Interviewer: The target is an acetyltransferase from Enterobacteriaceae, possibly just one domain of it.

Target sequence: MLNQSEILAVQGLTHEHAQILQIYDRATVNHSRIVHQVQLYGDATITHAFIEHRAEVFDFALIEGNKDNNVWICDCAKVYGHARVIAGTEEDAIPTLRYSSQVAEHALIEGNCVLKHHVLVGGHAEVRGGPILLDDRVLIEGQACIQGEILIEHQVEISGRAAVIAFDGNTIHLRGQK

The starting binder is a 63-residue minibinder: MRYLSSEEEQFFRARRAFKRIKEKFPNAEFVDLRRINGRLWFFFSRDGVVYAVNADGYVVRIS

Backbone model:
């Protein structure tokens, strides 16, 4: 169910183009700020998110922020398939998808996870931060489990049933070829 | 971990500042996030009045 009045009310406090409204199909948007050339369609469900630029959310994707932590999706990031991006209740438990990052298939992103350049999380992977930072040609798929305080960057692939789990007090840094 | 850009750090800091405002004024509601002169501002409404808060905790009345 579209919540057009909430979107327009929020947009009425900016000087942005309100006429470029890109919510189609059966996409449901609640308590969210959608600006620029964002496209929300398919059967996607978006709650408590700030989505900007040319980001897309579609298929059966679930974006679930809360009143304290809005999910942030911007640049040309995409969330699709049956992917789930879920904010936590802790401070800074805000998933942040930027640049060319993608979350697809049946992947889960939960909590303080920041995805930046050329990142794809797919399959049935679970990424629970954190904080977690994924940047620069990172592919996570299969049934990979990524949890804890972790930095993964520069041409890294994680798949199969791989587990990258940082325990309390430790930070894992996986760095491939820059 | 300090691999976030300045904008990303400002986002988290301004969000924390807004959360502290909501703790004092539970009826404050998020309205918008805007980039003004290189700073991120969380716009919120309270009792029909719009304010904005930045990463340094400065609050400005907008309306």
């Amino acid at each position: 169910m579209l919540n057009q009045s909430e979107i327009l009310a929020v947009q009425g406090l900016t000087h942005e183009h309100a006429q470029i409204l890109q919510i189609y199909d059966r996409a449901t948007v609640n308590h969210s700020r959608i600006v620029h050339q964002v496209q929300l369609y398919g059967d996607a469900t978006i709650t408590h998110a700030f989505i900007e630029h040319r980001a897309e959310v579609f298929d059966f994707a679930l974006i679930e922020g809360n009143k304290d932590n809005n999910v942030w999706i911007c640049d040309c990031a995409k969330v699709y398939g049956h992917a789930r991006v879920i904010a936590g209740t802790e401070e800074d438990a805000i998933p942040t998808l930027r640049y060319s990052s993608q979350v697809a298939e049946h992947a889960l992103i939960e909590g303080n996870c920041v995805l930046k350049h050329h990142v794809l999380v797919g399959g049935h992977a679970e990424v629970r931060g954190g904080p977690i930072l994924l940047d620069d040609r990172v592919l996570i798929e299969g049934q990979a489990c990524i949890q804890g305080e972790i930095l993964i960057e520069h041409q890294v692939e994680i798949s199969g049933r791989a587990a990258v789990i940082a325990f309390d007090g430790n930070t894992i840094h996986l760095r491939g070829q820059k | 971990m300090r691999y976030l850009s300045s904008e990303e750090e400002q986002f988290f800091r301004a969000r924390r500042a807004f959360k502290r405002i909501k703790e004092k004024f539970p009826n404050a509601e998020f309205v918008d996030l805007r980039r003004i002169n290189g700073r991120l501002w969380f716009f919120f409404s309270r009792d029909g009045v719009v304010y904005a808060v930045n990463a340094d905790g400065y609050v400005v009345r907008i309306s």

What is the site like?

Designer: It spans strands and loops, with hydrophobic target residues such as F50, W72, I94 and V114 among charged ones such as R33, D68, D92 and R98. Every structure and outcome here is computed, not measured.

Interviewer: Each mutant is compared with the parent, the best binder so far. What do R15->H, R16->L and D32->E do to engagement?

Designer: Probably weaken it. Binder R15 hydrogen-bonds to the backbone of target K67 and D68, R16 pairs with target E91 and D92, and D32 with target R33. Leucine cannot form salt bridges, but the mutant has no reliable pose and the blame cannot be divided.

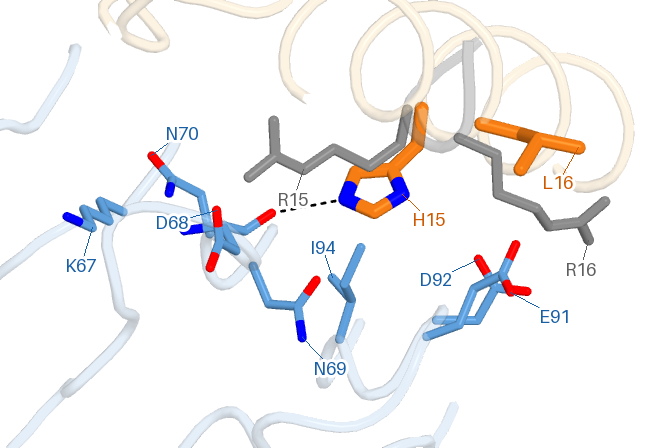
R15->H and R16->L near target K67, D68, E91 and D92, with old side chains gray, new ones orange and target residues blue. Only one of the repeated predictions is pictured each time, with dashes for its possible hydrogen bonds; only those that persist from model to model count as bonds in the text.

Interviewer: Do F11->V, K22->N and L33->I enhance affinity?

Designer: No, predicted affinity is greatly diminished. Binder F11 rests against target W72 and I94, K22 pairs with target D68, and L33 meets target F50. Losing a ring and a charge could both matter, though no trustworthy pose emerges to check.

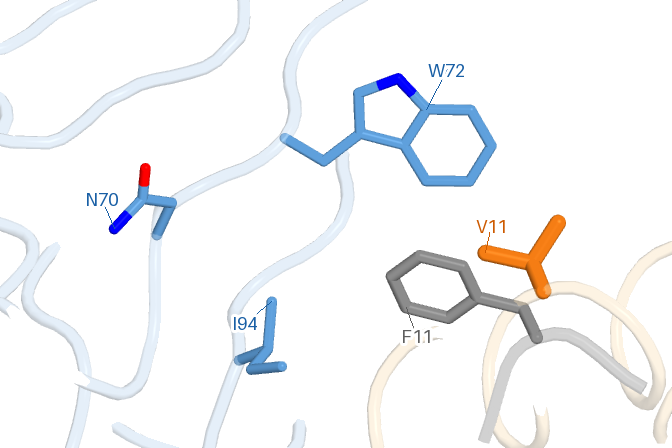
F11->V beside target W72 and I94.

Interviewer: After M1->E, E8->L and R15->I, does the binder attach better?

Designer: No, it is predicted to attach far less well, and its placement is uncertain. The mutations put a charge where binder M1 touches target L151, remove the acid pairing with target R98 and K116, and take away R15's hydrogen-bonding group. Any could contribute.

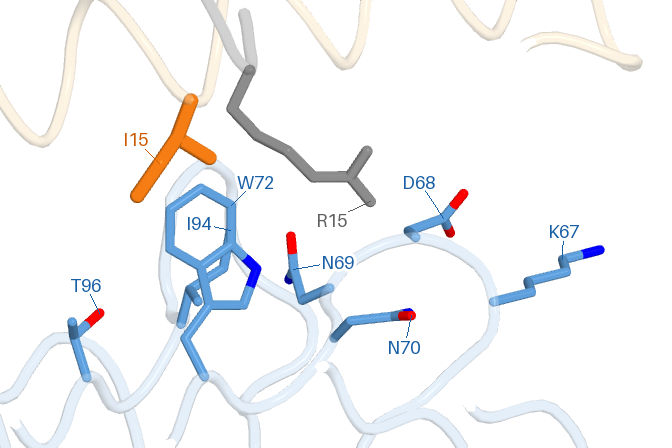
R15->I near target K67, D68 and I94.

Interviewer: Do E7->D and F12->L impair binding?

Designer: Yes, severely in the prediction, leaving no dependable pose. Binder E7 forms a salt bridge with target R98, while F12 lies against target D92, I94 and V114. Both replacements are smaller, so reach may matter even when charge or hydrophobicity is kept.

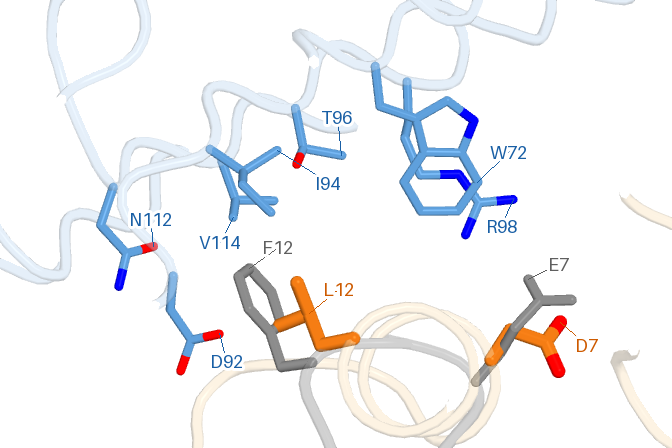
E7->D and F12->L near target I94, R98 and V114.

Interviewer: K19->R: good idea or bad?

Designer: Good, predicted affinity rises, and this becomes the parent. On the binder's first helix, lysine only grazes target T89 and E91. The longer arginine hydrogen-bonds to the T89 backbone and leans on E91, apparently outweighing some contacts lost by binder R15 and R16.

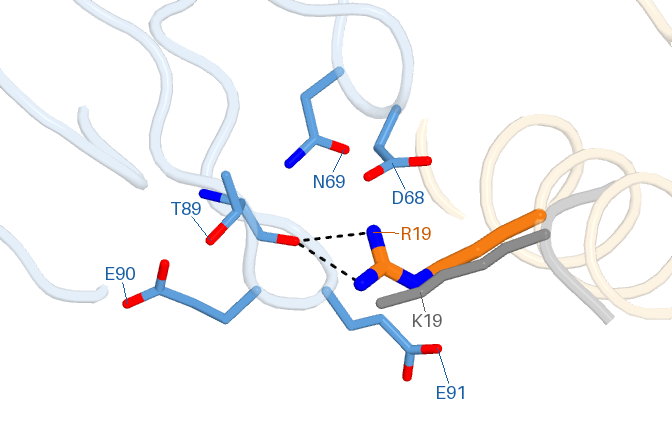
K19->R beside target T89 and E91.

Interviewer: What do you predict for I36->Y with V50->I?

Designer: Probably stronger engagement, so both are kept. The contacts don't explain it. Binder I36, on the first strand, touches target V10 and L13, whereas the tyrosine finds no consistent partner. Neither does binder position 50, before or after.

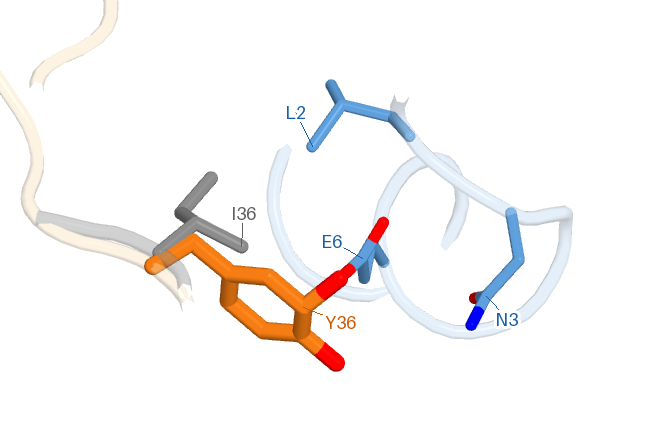
I36->Y near target L2, N3 and E6, with the old binder overlaid on the new pose.

Interviewer: Does reverting just Y36->I enhance affinity?

Designer: No, computed affinity is diminished, although isoleucine regains target V10 and L13. That suggests the tyrosine itself helps, and that more contact need not mean a better design.

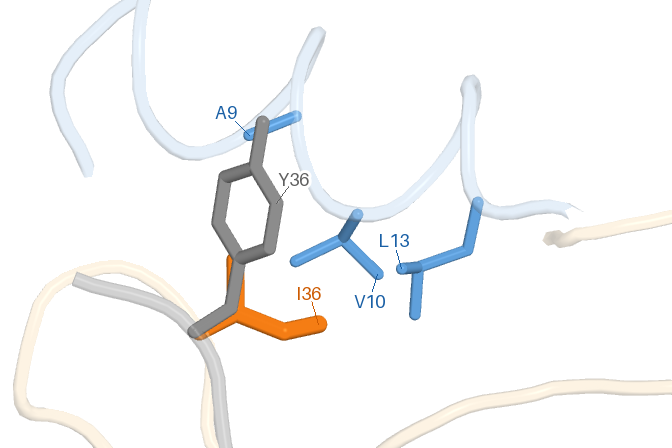
Y36->I near target A9, V10 and L13, with the old binder overlaid on the new pose.

Interviewer: Does the binder attach better after K22->R?

Designer: Yes, it is predicted to, and this is the new parent. Arginine keeps the salt bridge to target D68 and lies against target K67 instead of bonding to its backbone. Binder R15 also gains contacts with target K67, N69 and N70, so the whole loop may be held more snugly.

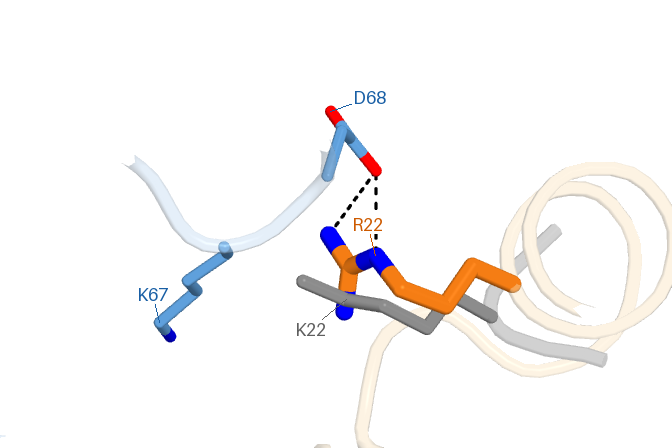
K22->R beside target K67 and D68.

Interviewer: Do L4->M and I62->S impair binding?

Designer: Yes, predicted binding is impaired. Binder L4 sits against target V114, which methionine merely brushes, and S62 adds only glancing contacts. Binder R15 also loses its bond to target K67. Looser packing is plausible, but neither mutation is isolated.

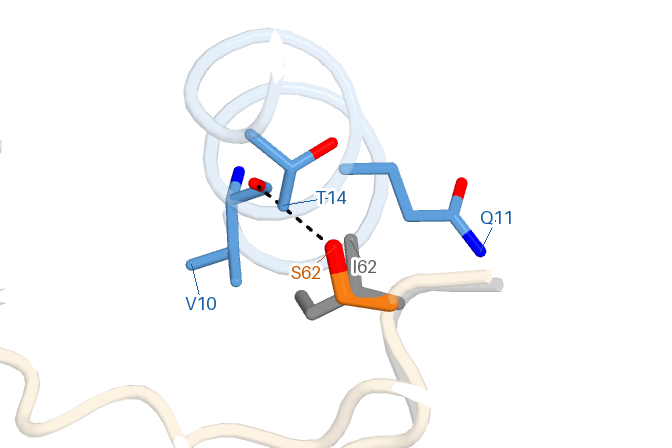
I62->S near target V10, Q11 and T14, with the old binder overlaid on the new pose.

Interviewer: R16->Q with D32->N: good idea or bad?

Designer: Bad; predicted binding drops sharply, with no credible pose. Binder R16 pairs with target D92, and D32 with target R33. Neutral amides can hydrogen-bond but cannot preserve those salt bridges, which likely explains the loss.

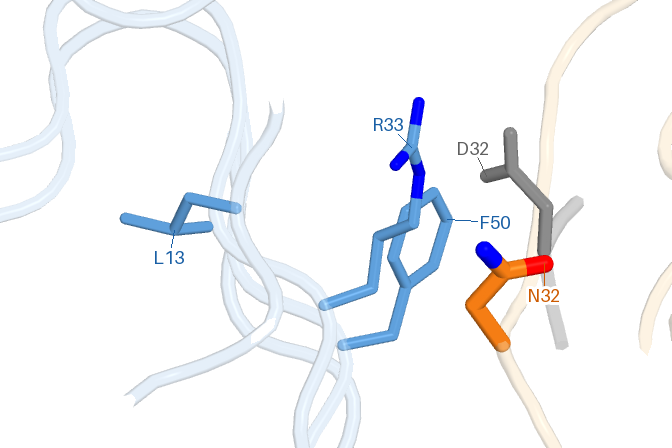
D32->N near target L13, R33 and F50.

Interviewer: How should R19->K with Y36->I affect engagement?

Designer: It is probably weaker. Lysine gives up the backbone bond to target T89, and binder position 36 trades a contact it now makes with target E6 for A9, V10 and L13. This agrees with the earlier single mutations.

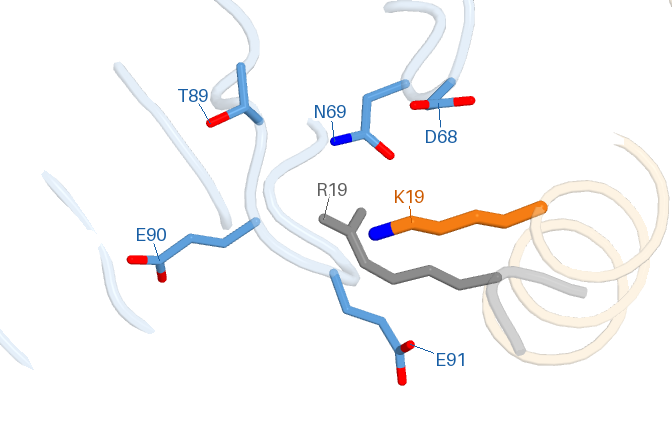
R19->K near target T89, E90 and E91.

Interviewer: Do Y3->K, W41->R and F42->L enhance affinity?

Designer: Yes, modelled affinity is enhanced, and all three join the parent. Binder K3 keeps the tyrosine's backbone bond to target K116 and its packing on target L133 and L151, adding a salt bridge to target E153. Binder R41 and L42, on the second strand, make no persistent contact. The bridge may help, but it isn't tested alone.

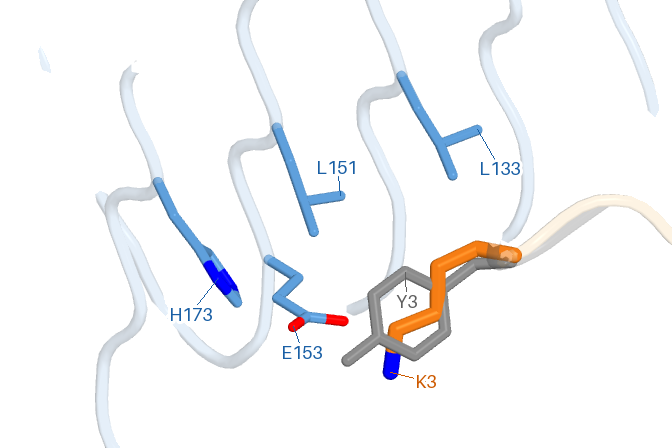
Y3->K beside target L133, L151 and E153.

Interviewer: With F18->W, F30->L and S63->T, does it attach better?

Designer: No, far less well by prediction, and no convincing pose appears. Binder F18 skims target K67, F30 rests on target F50 and N70, and S63 has no regular partner. A bulky tryptophan might crowd the target loop, or leucine might cover less surface; this mutant cannot say which.

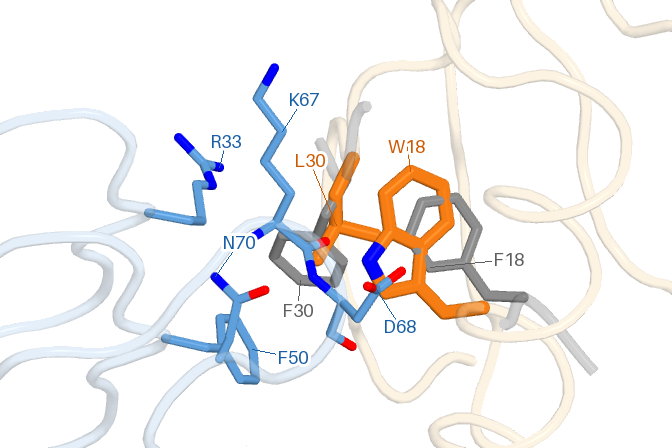
F30->L and F18->W near target F50, K67 and N70, with the mutant overlaid on the parent's pose.

Interviewer: Does R34->I impair binding?

Designer: No, predicted binding is left intact, and the parent stays. Binder R34 sits near the like charge of target R33. Isoleucine removes that but makes no lasting contact, so the repulsion seems to cost little.

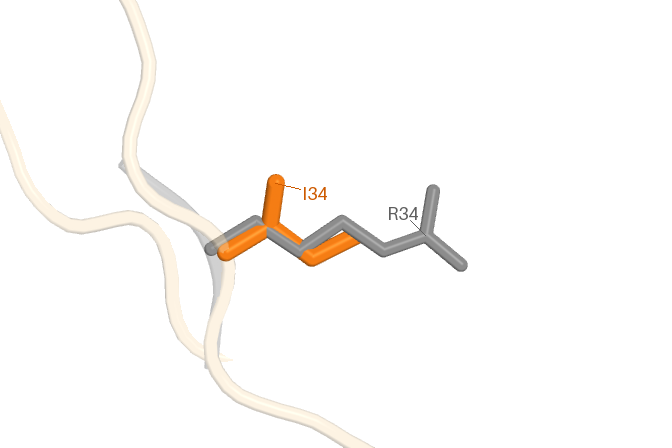
R34->I, with no target residue close enough to draw.

Interviewer: K3->Y, R15->N and R19->K: good idea or bad?

Designer: Neither, really. Predicted binding holds steady, and the parent is unchanged. Binder Y3 loses the bridge to target E153. N15 keeps the backbone bond to target D68 and bonds to target N69 instead of N70. This time K19 reaches the target T89 backbone and pairs with D68. Gains and losses may cancel.

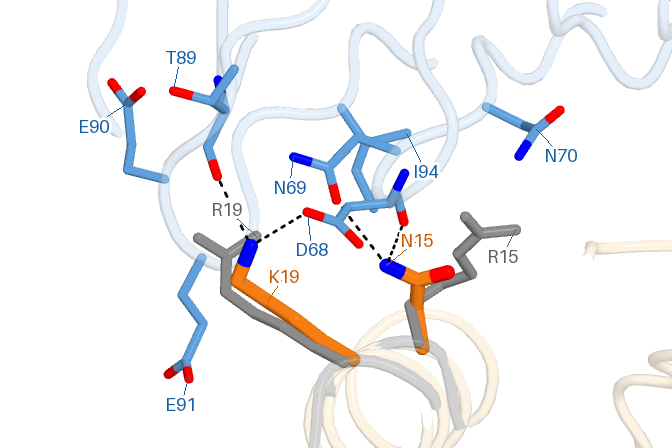
R19->K and R15->N near target D68, N69, T89 and E91.

Interviewer: What is your prediction for D32->A?

Designer: Probably much weaker engagement, without a reliable pose. Alanine removes the binder's salt bridge and packing with target R33. As a lone mutation, it shows that the aspartate matters, consistent with the poorer mutants carrying glutamate or asparagine there.

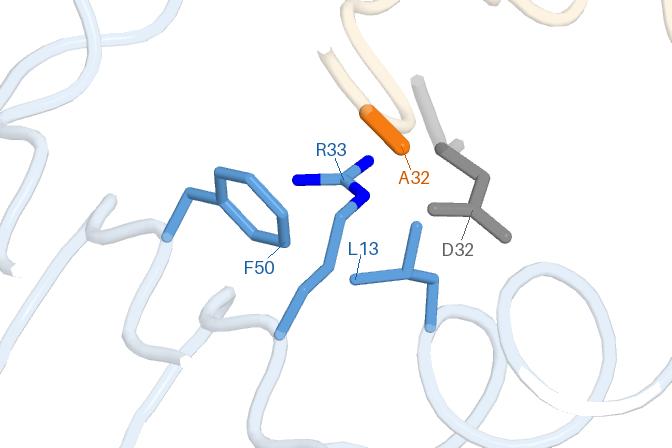
D32->A near target L13, R33 and F50.

Interviewer: Do R2->M, R15->M and F30->L enhance affinity?

Designer: Yes, predicted affinity is enhanced, and all three are kept. Binder R2 has no stable partner, whereas M2 nestles against target P131, L133, E149, I150 and L151. M15 gives up hydrogen bonds but packs against target N69 and I94, and L30 still meets target F50 and N70. Binder K3's salt bridge disappears. The new hydrophobic contact is a plausible cause, though not isolated. Evidently R15 and F30 are replaceable in this setting.

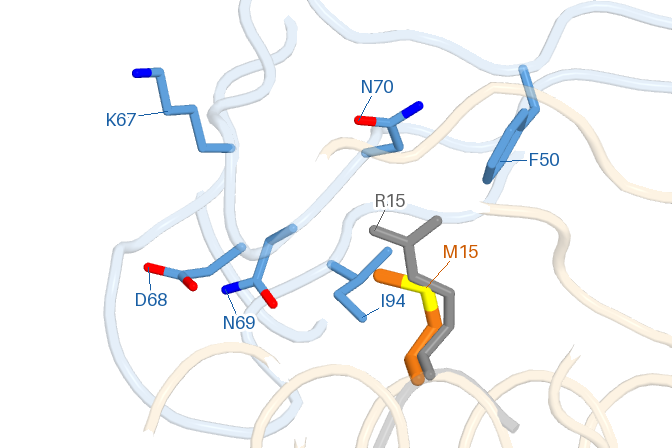
R15->M near target N69, N70 and I94.

Interviewer: Which design is best overall?

Designer: That last mutant, which is predicted to bind far better than the start, with a confidently modelled interface.

Final sequence: MMKLSSEEEQFFRAMRAFRRIREKFPNAELVDLRRYNGRLRLFFSRDGVIYAVNADGYVVRIS

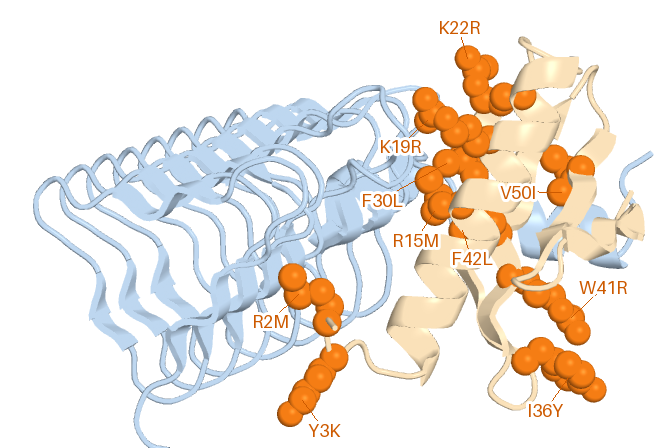
The final complex, with the target pale blue, the binder pale orange and side chains differing from the start as orange spheres.

Interviewer: What does this target want from a binder?

Designer: The predictions favor hydrophobic packing bordered by matched charges. Binder F11 and F12 cover target W72, I94 and V114, helped by L4 and M15. L30 and L33 meet target F50, and M2 reaches the patch around target L133 and L151.

Among the charges, the clearest preference is for binder D32 opposite target R33. Single mutations also favor arginine at binder 19 and 22, by target T89 and D68, and tyrosine at 36, for unclear reasons. Binder E7 and E8 facing target R98 and K116, and R16 facing target D92, look worth keeping, though they only change alongside other mutations.

The predictions argue against neutralizing those salt bridges or shrinking the central phenylalanines. Binder position 34 is more forgiving, and position 15 can take asparagine or methionine in the right company.